A glutamine on a loop between a helix and a strand sat at the centre of the site, where the starting nanobody's CDR1 and CDR3 converged. The target was a dinitrogenase iron-molybdenum cofactor protein from Enterobacterales, possibly a single domain of it. All structures were computed, and every change in binding reflected a model's assessment of the predicted interface, not a measurement.

Target sequence: MITAIPVNDDRVANHFTKASHLVLVDERGVELSRTENPALGADCSGKRKLVDLLVQQQVSRVVVRNIGERMLGKLLGHQIAVYQTDCGRRLFTELCDPDTRVLTELNKPEQGTPVL

Starting nanobody sequence: QVQLVESGGGLVQPGGSLRLSCAASGSTISDYSVGWYRQAPGEQRESVASMSSDGYTVYADSVKGRFTISRDNAKNTVALQMNSLKPEDTAVYYCHARRLLRGELYDYWGQGTQVTVSS

Co-folded model of the target and the binder:
Amino acid sequence: MITAIPVNDDRVANHFTKASHLVLVDERGVELSRTENPALGADCSGKRKLVDLLVQQQVSRVVVRNIGERMLGKLLGHQIAVYQTDCGRRLFTELCDPDTRVLTELNKPEQGTPVL
Amino acid sequence: QVQLVESGGGLVQPGGSLRLSCAASGSTISDYSVGWYRQAPGEQRESVASMSSDGYTVYADSVKGRFTISRDNAKNTVALQMNSLKPEDTAVYYCHARRLLRGELYDYWGQGTQVTVSS
Repeated sequence: MITAIPVNDDRVANHFTKASHLVLVDERGVELSRTENPALGADCSGKRKLVDLLVQQQVSRVVVRNIGERMLGKLLGHQIAVYQTDCGRRLFTELCDPDTRVLTELNKPEQGTPVL
Repeated sequence: QVQLVESGGGLVQPGGSLRLSCAASGSTISDYSVGWYRQAPGEQRESVASMSSDGYTVYADSVKGRFTISRDNAKNTVALQMNSLKPEDTAVYYCHARRLLRGELYDYWGQGTQVTVSS
């Protein structure tokens, strides 16, 4: 199981498509890789590259604070689980502790923010 | 619960074409993300092509423009058209189906079909 977490300076980014980097972690929370977010500052081309990256890297789960409705729909269509955290700018490593995290599954596109 | 059976593999010369087919049974795959993966000896399995339930396709960079994934929900099948084949495409190709259901991720794999591209 590979989880993608959008980060700024190792903290969970406010918006999935506006994060500077994506950290990929295994099921134990160990960092597998870190890449620049292709969607940063981007038009539709960058958002497509972000989806392509997640699928090519075999990501099965994403943890976000906020995600747009269209992006959420694309991830769900690829059967990528999307979880929302309500915590502020926490270190991404804190999401690996089941005792301290609060995660809400987003399983319908309309649970994303409309038009960003 | 879903069984996947690949067919269409074989030996082909460089520049040739093959069409892989995957028959699904046990459930319909219309709500599934489907795809093809490949694994060469001593290497990790890699994604080749993927299609979301809504028809959004993703390809590995190494196969873009040469391979085409398709599905037929009425026949419950997935296909991979492989054109302009290269020796580096030699691998076992696996059909894959994925469903997220009630927060659980279910992955189903076929047994694989060998594709060999050689002179």

Numbering ran sequentially along each chain, not by an antibody scheme. That central glutamine was Gln79. Beside it, the target's Gly77 and His78 met CDR2, which also reached a helix bearing Arg48, Val51, Asp52, Val55 and Gln56. The starting design served as the current lead until a variant displaced it.

Trial 1 made S33T in CDR1, where the binder's serine rested against target His78 and Gln79. The variant was predicted to behave as a compromised binder. No reliable pose emerged, and the added methyl group may have crowded a close fit.

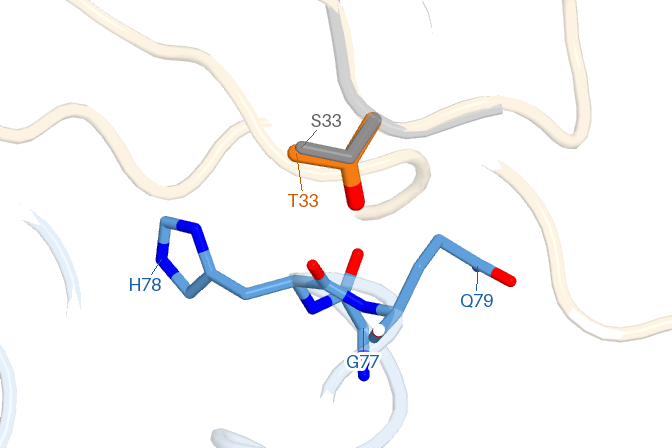
S33T laid onto the earlier pose near Gly77, His78 and Gln79, with the old side chain gray, the new one orange and target residues blue. Dashes in these pictures mark polar contacts in a single prediction; only those that persist from model to model count as bonds in the text.

Trial 2 made L105T in CDR3, replacing a leucine that leaned on target Ser60. Due to this mutation, the predicted interaction was undermined. The model could not place the variant with confidence; a polar hydroxyl may have suited this spot less well than pure hydrocarbon.

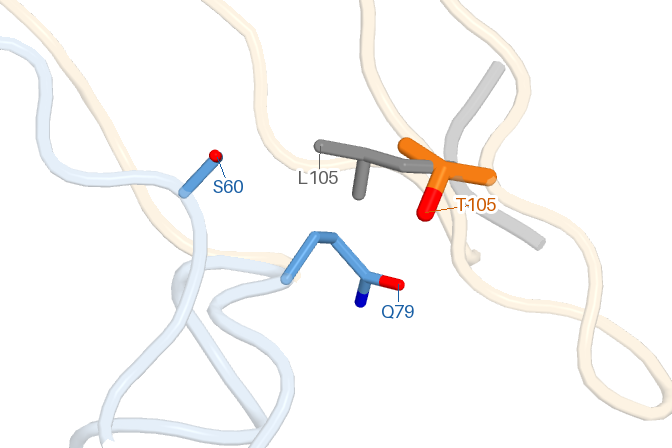
L105T laid onto the earlier pose, with target Ser60 and Gln79.

Trial 3 tested S33H, again changing the serine next to target His78 and Gln79. The modelled interaction lost strength against the current lead. Its geometry was uncertain, but an imidazole ring plausibly needed more room than the serine had occupied.

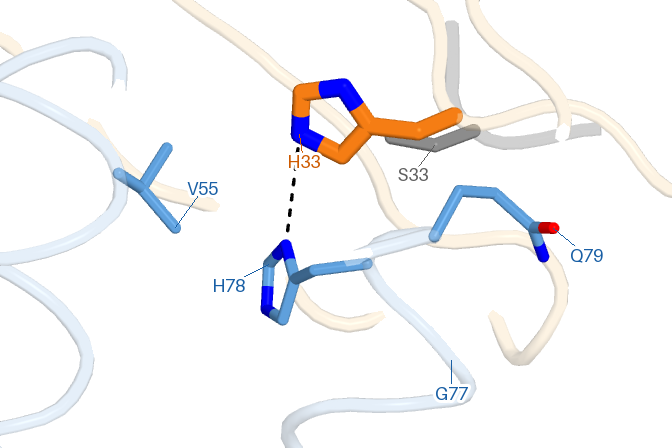
S33H with target Val55, Gly77, His78 and Gln79.

Trial 4 made T28I at a CDR1 threonine with no consistent target contact. With it, the nanobody was predicted to bind less tightly. No dependable pose was found, and the starting contacts offered no explanation.

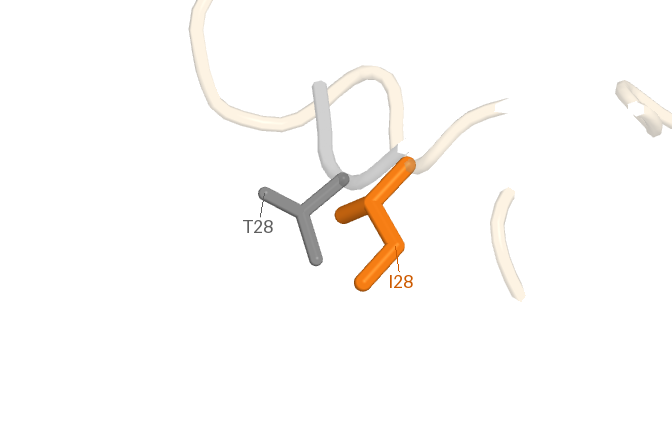
T28I, with no target residue near enough to draw.

Trial 5 made V58K in CDR2, where the valine lay against target Asp52 and Val55. The variant behaved as a poorer binder in the prediction. Its placement was unresolved. Although lysine could in principle pair with the aspartate, compact nonpolar packing against this helix was probably worth more.

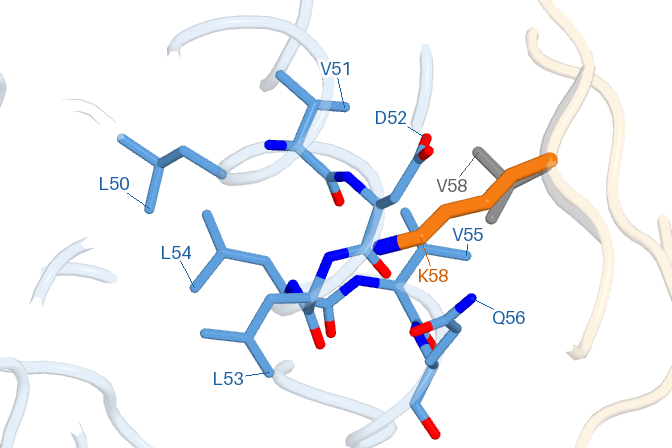
V58K laid onto the earlier pose, with target residues Leu50 through Gln56.

Trial 6 made S52Q at a CDR2 serine nestled against target Gly77 and His78. The mutation weakened the computed interaction. The complex had no trustworthy pose. Glycine lets a partner approach the backbone closely, so a long glutamine may have held the chains apart.

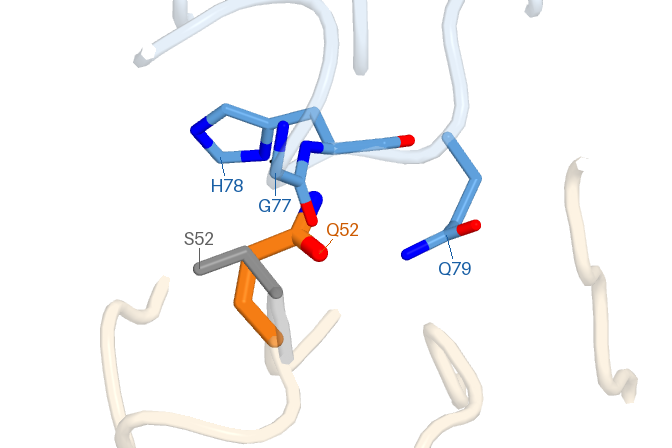
S52Q with target Gly77, His78 and Gln79.

Trial 7 made T57I at a CDR2 position that had no steady contact with the target. The predicted interaction fell below that of the current lead. The model settled on no clear arrangement, and no lost contact accounted for the result.

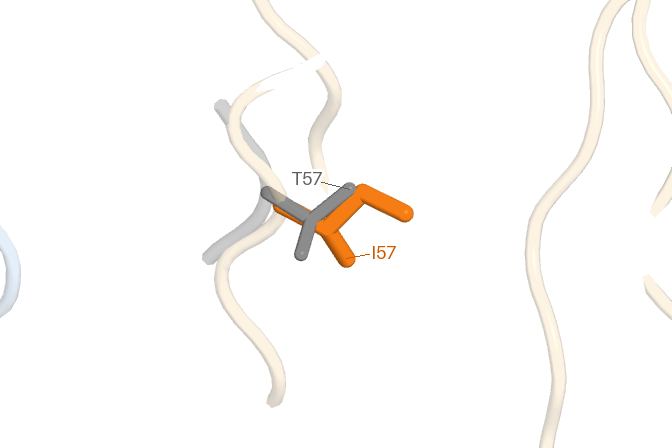
T57I, with no target residue within drawing range.

Trial 8 tested S52H at the serine facing target Gly77 and His78. The binder was expected to hold the target less tightly. The pose was again uncertain. Like glutamine, histidine could still form hydrogen bonds, which suggested that bulk was the difficulty.

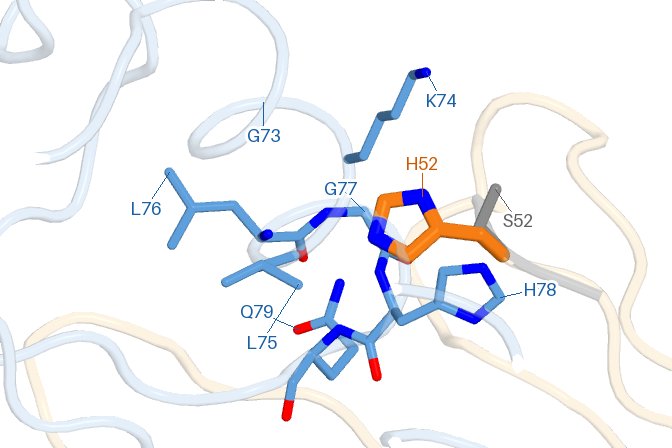
S52H laid onto the earlier pose, with target residues Gly73 through Gln79.

Trial 9 made S33G, removing the side chain that touched target His78 and Gln79. The variant was modelled as a weaker binder. It gave no convincing pose; glycine may have left a gap or loosened CDR1. With larger and smaller replacements both disfavored, serine seemed well matched to this space.

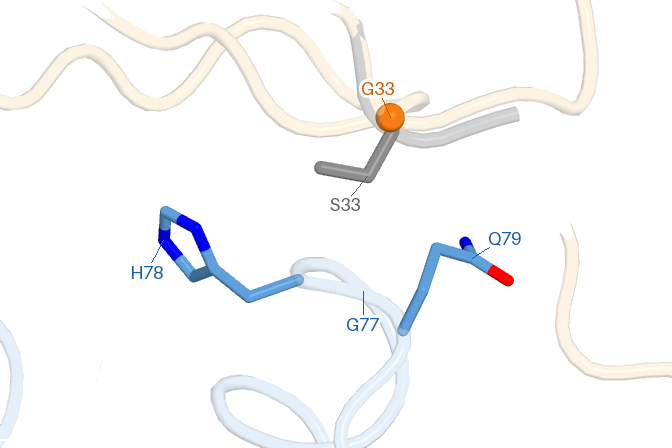
S33G with target Gly77, His78 and Gln79.

Trial 10 made Y56A in CDR2. The tyrosine had hydrogen-bonded to target Arg48 and packed against Arg48, Val51 and His78. Due to Y56A, the predicted interaction was reinforced, and the variant became the current lead. The alanine only grazed His78, so direct contacts did not explain the gain. Perhaps the large ring had kept CDR2 from seating comfortably.

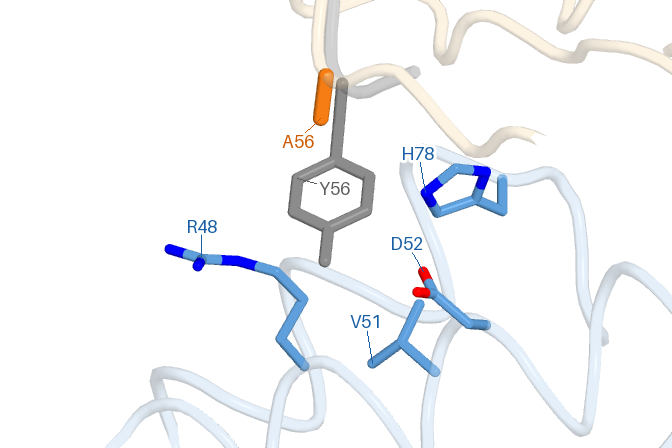
Y56A with target Arg48, Val51, Asp52 and His78.

Trial 11 added L105V, shortening the leucine that rested on target Ser60. The computed interaction gained strength over the current lead, and the mutation was carried forward. Valine kept the Ser60 contact, while elsewhere the binder's Val58 began to pack against target Gln56, hinting at a small reseating. Valine has nearly the shape of threonine, so the contrast with trial 2 suggested a preference for a nonpolar group, although the two were tested on different backgrounds.

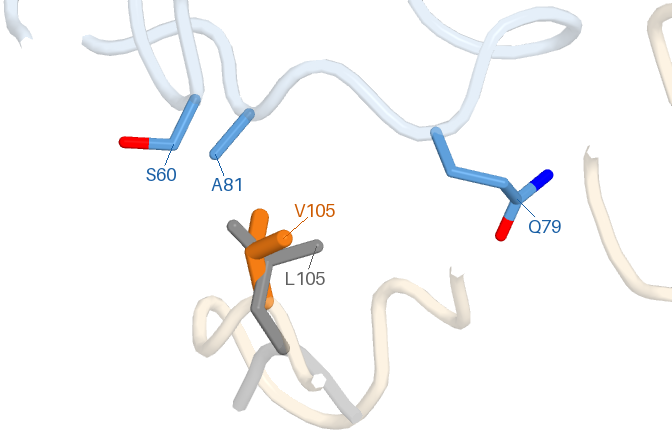
L105V with target Ser60, Gln79 and Ala81.

Trial 12 made S52T in the Y56A/L105V design, at the serine that lay against target Gly77 and His78. The nanobody was predicted to bind far less tightly. It could not be placed reliably. Threonine retains the hydroxyl, so even a single extra methyl group seemed too much here, in line with the glutamine and histidine results.

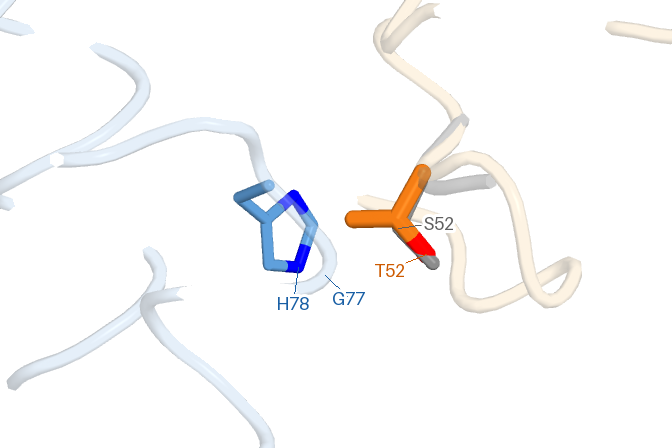
S52T laid onto the earlier pose, with target Gly77 and His78.

Trial 13 made A56E, replacing the alanine that only brushed target His78. The variant behaved as an improved binder in the model and took over as the current lead, now Y56E/L105V relative to the start. The glutamate formed a salt bridge with target Lys74, and both hydrogen-bonded to and packed against His78. A slender, flexible acid probably reached these partners without the bulk of the original ring.

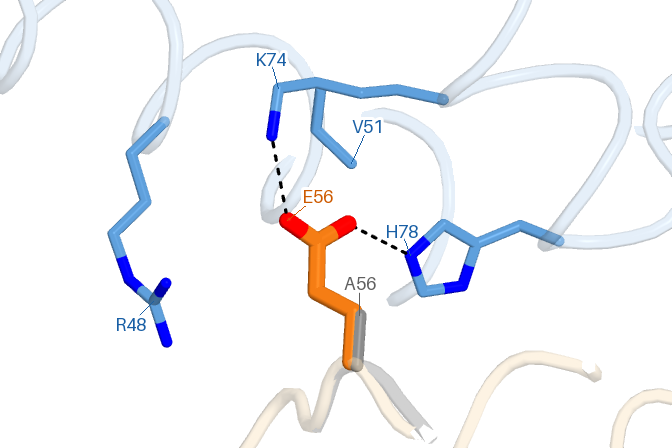
A56E with target Arg48, Val51, Lys74 and His78.

Trial 14 made E56R, reversing the charge of the residue that engaged target Lys74 and His78. The predicted interaction was severely undermined, and Glu56 stayed. The arginine found no stable partner and the pose shifted. Beyond losing the salt bridge, it was probably repelled by the target's Lys74 and Arg48.

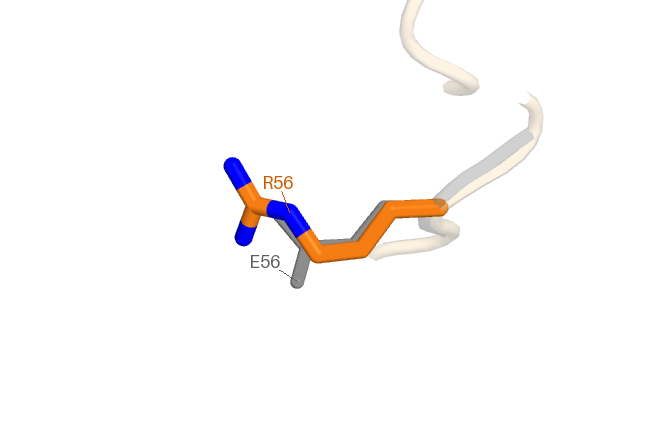
E56R with the old binder laid onto the new pose and no target residue close enough to draw.

Trial 15 made S50Y at a CDR2 serine in marginal contact with target Val55. The modelled interaction lost a great deal of strength against the current lead. No credible pose remained. The light contact evidently did not signal a cavity, and the ring may have collided with the helix or with neighboring binder residues.

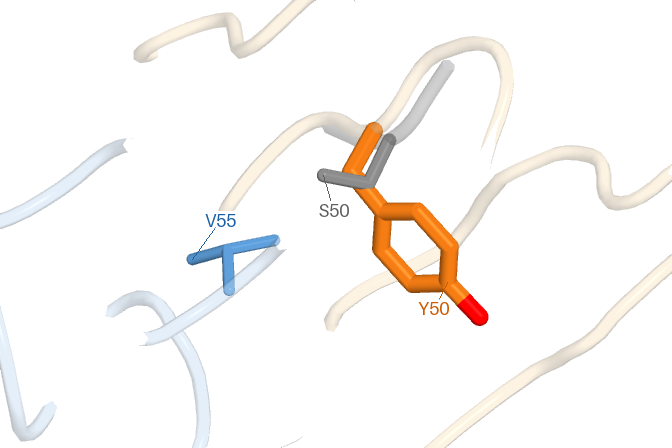
S50Y with target Val55.

Trial 16 made R99T in CDR3, where the arginine just skimmed target Gln79. With R99T, the nanobody was expected to bind less tightly. Threonine touched Gln79 just as faintly, leaving the loss unexplained by contacts; the arginine may have helped shape the loop.

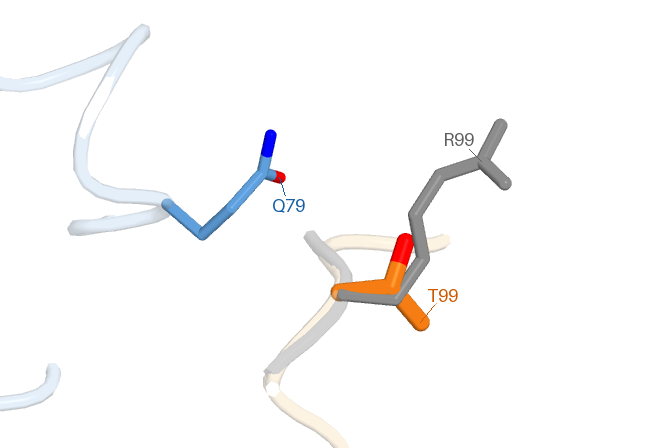
R99T with target Gln79.

Trial 17 made G103R in CDR3. The glycine's backbone had hydrogen-bonded to target Tyr83 and Glu105. The variant was predicted to be a badly compromised binder. Arginine kept the backbone bond to Tyr83 but lost the one to Glu105, and formed no salt bridge with that acid. The loop likely relied on glycine's small size or unusual backbone freedom.

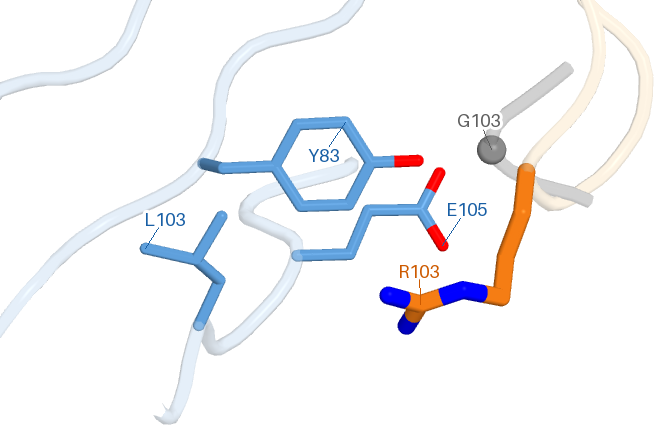
G103R with target Tyr83, Leu103 and Glu105.

Trial 18 made R102E at a CDR3 arginine in glancing contact with target Glu105. The predicted interaction was essentially undisturbed, and the current lead was retained. The glutamate touched Glu105 equally lightly. Indifference to a charge reversal suggested that this side chain faced mostly solvent.

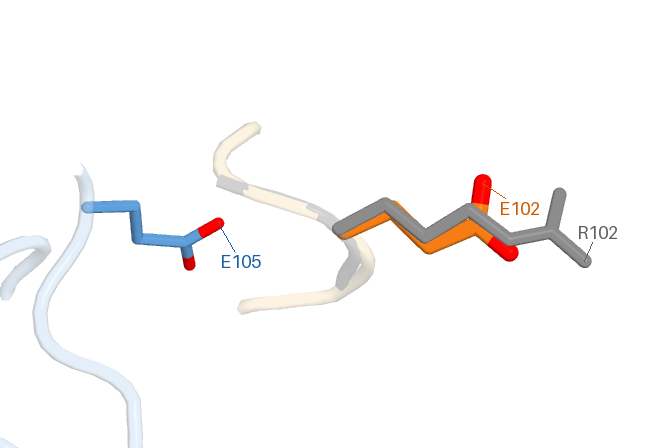
R102E with target Glu105.

The best design overall was Y56E/L105V. It was predicted to bind far better than the starting nanobody, with moderate confidence in the modelled interface.

Final nanobody sequence: QVQLVESGGGLVQPGGSLRLSCAASGSTISDYSVGWYRQAPGEQRESVASMSSDGETVYADSVKGRFTISRDNAKNTVALQMNSLKPEDTAVYYCHARRLLRGEVYDYWGQGTQVTVSS

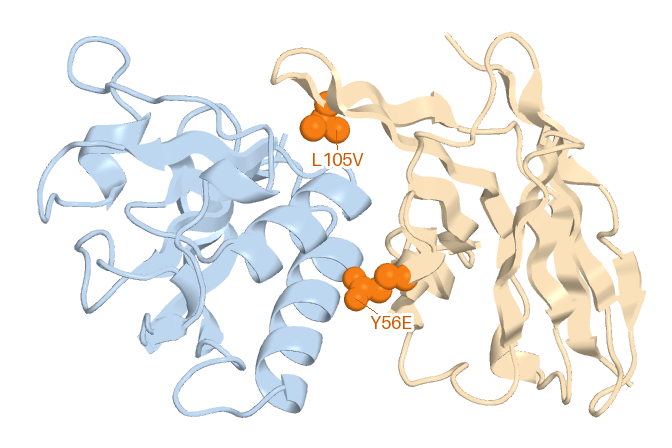
The whole final complex, with the target pale blue, the binder pale orange and side chains that differ from the start as orange spheres.

The predictions favored a binder that fitted closely around the target's Gly77, His78 and Gln79. Binder Ser33 and Ser52 supplied the small side chains for that fit, Ser53 hydrogen-bonded to the Gly77 backbone, and Asp31 and Leu100 bonded to Gln79 through their own backbones. Arg98 packed against target Ser60 and Gln79 and bonded to the backbone of Val59, while framework Tyr37 rested on target Gln58. These untested supporting residues were part of the modelled interface, but their individual worth was unknown.

Among the side chains tried, the predictions favored glutamate at binder position 56, facing target Lys74 and His78. They preferred valine at binder position 58, against the helix carrying Asp52, Val55 and Gln56, and valine at binder position 105, against target Ser60. Glycine was favored at binder position 103, where the backbone met target Tyr83 and Glu105, whereas position 102 accepted either charge.

They disfavored enlarging binder Ser33, Ser50 or Ser52, trimming Ser33 to glycine, placing a positive charge at 56 or 58, and putting threonine at 105. Replacing the binder's Thr28, Thr57 or Arg99 also carried a predicted cost despite little or no target contact when tested, so a sparsely connected position was not necessarily free to change.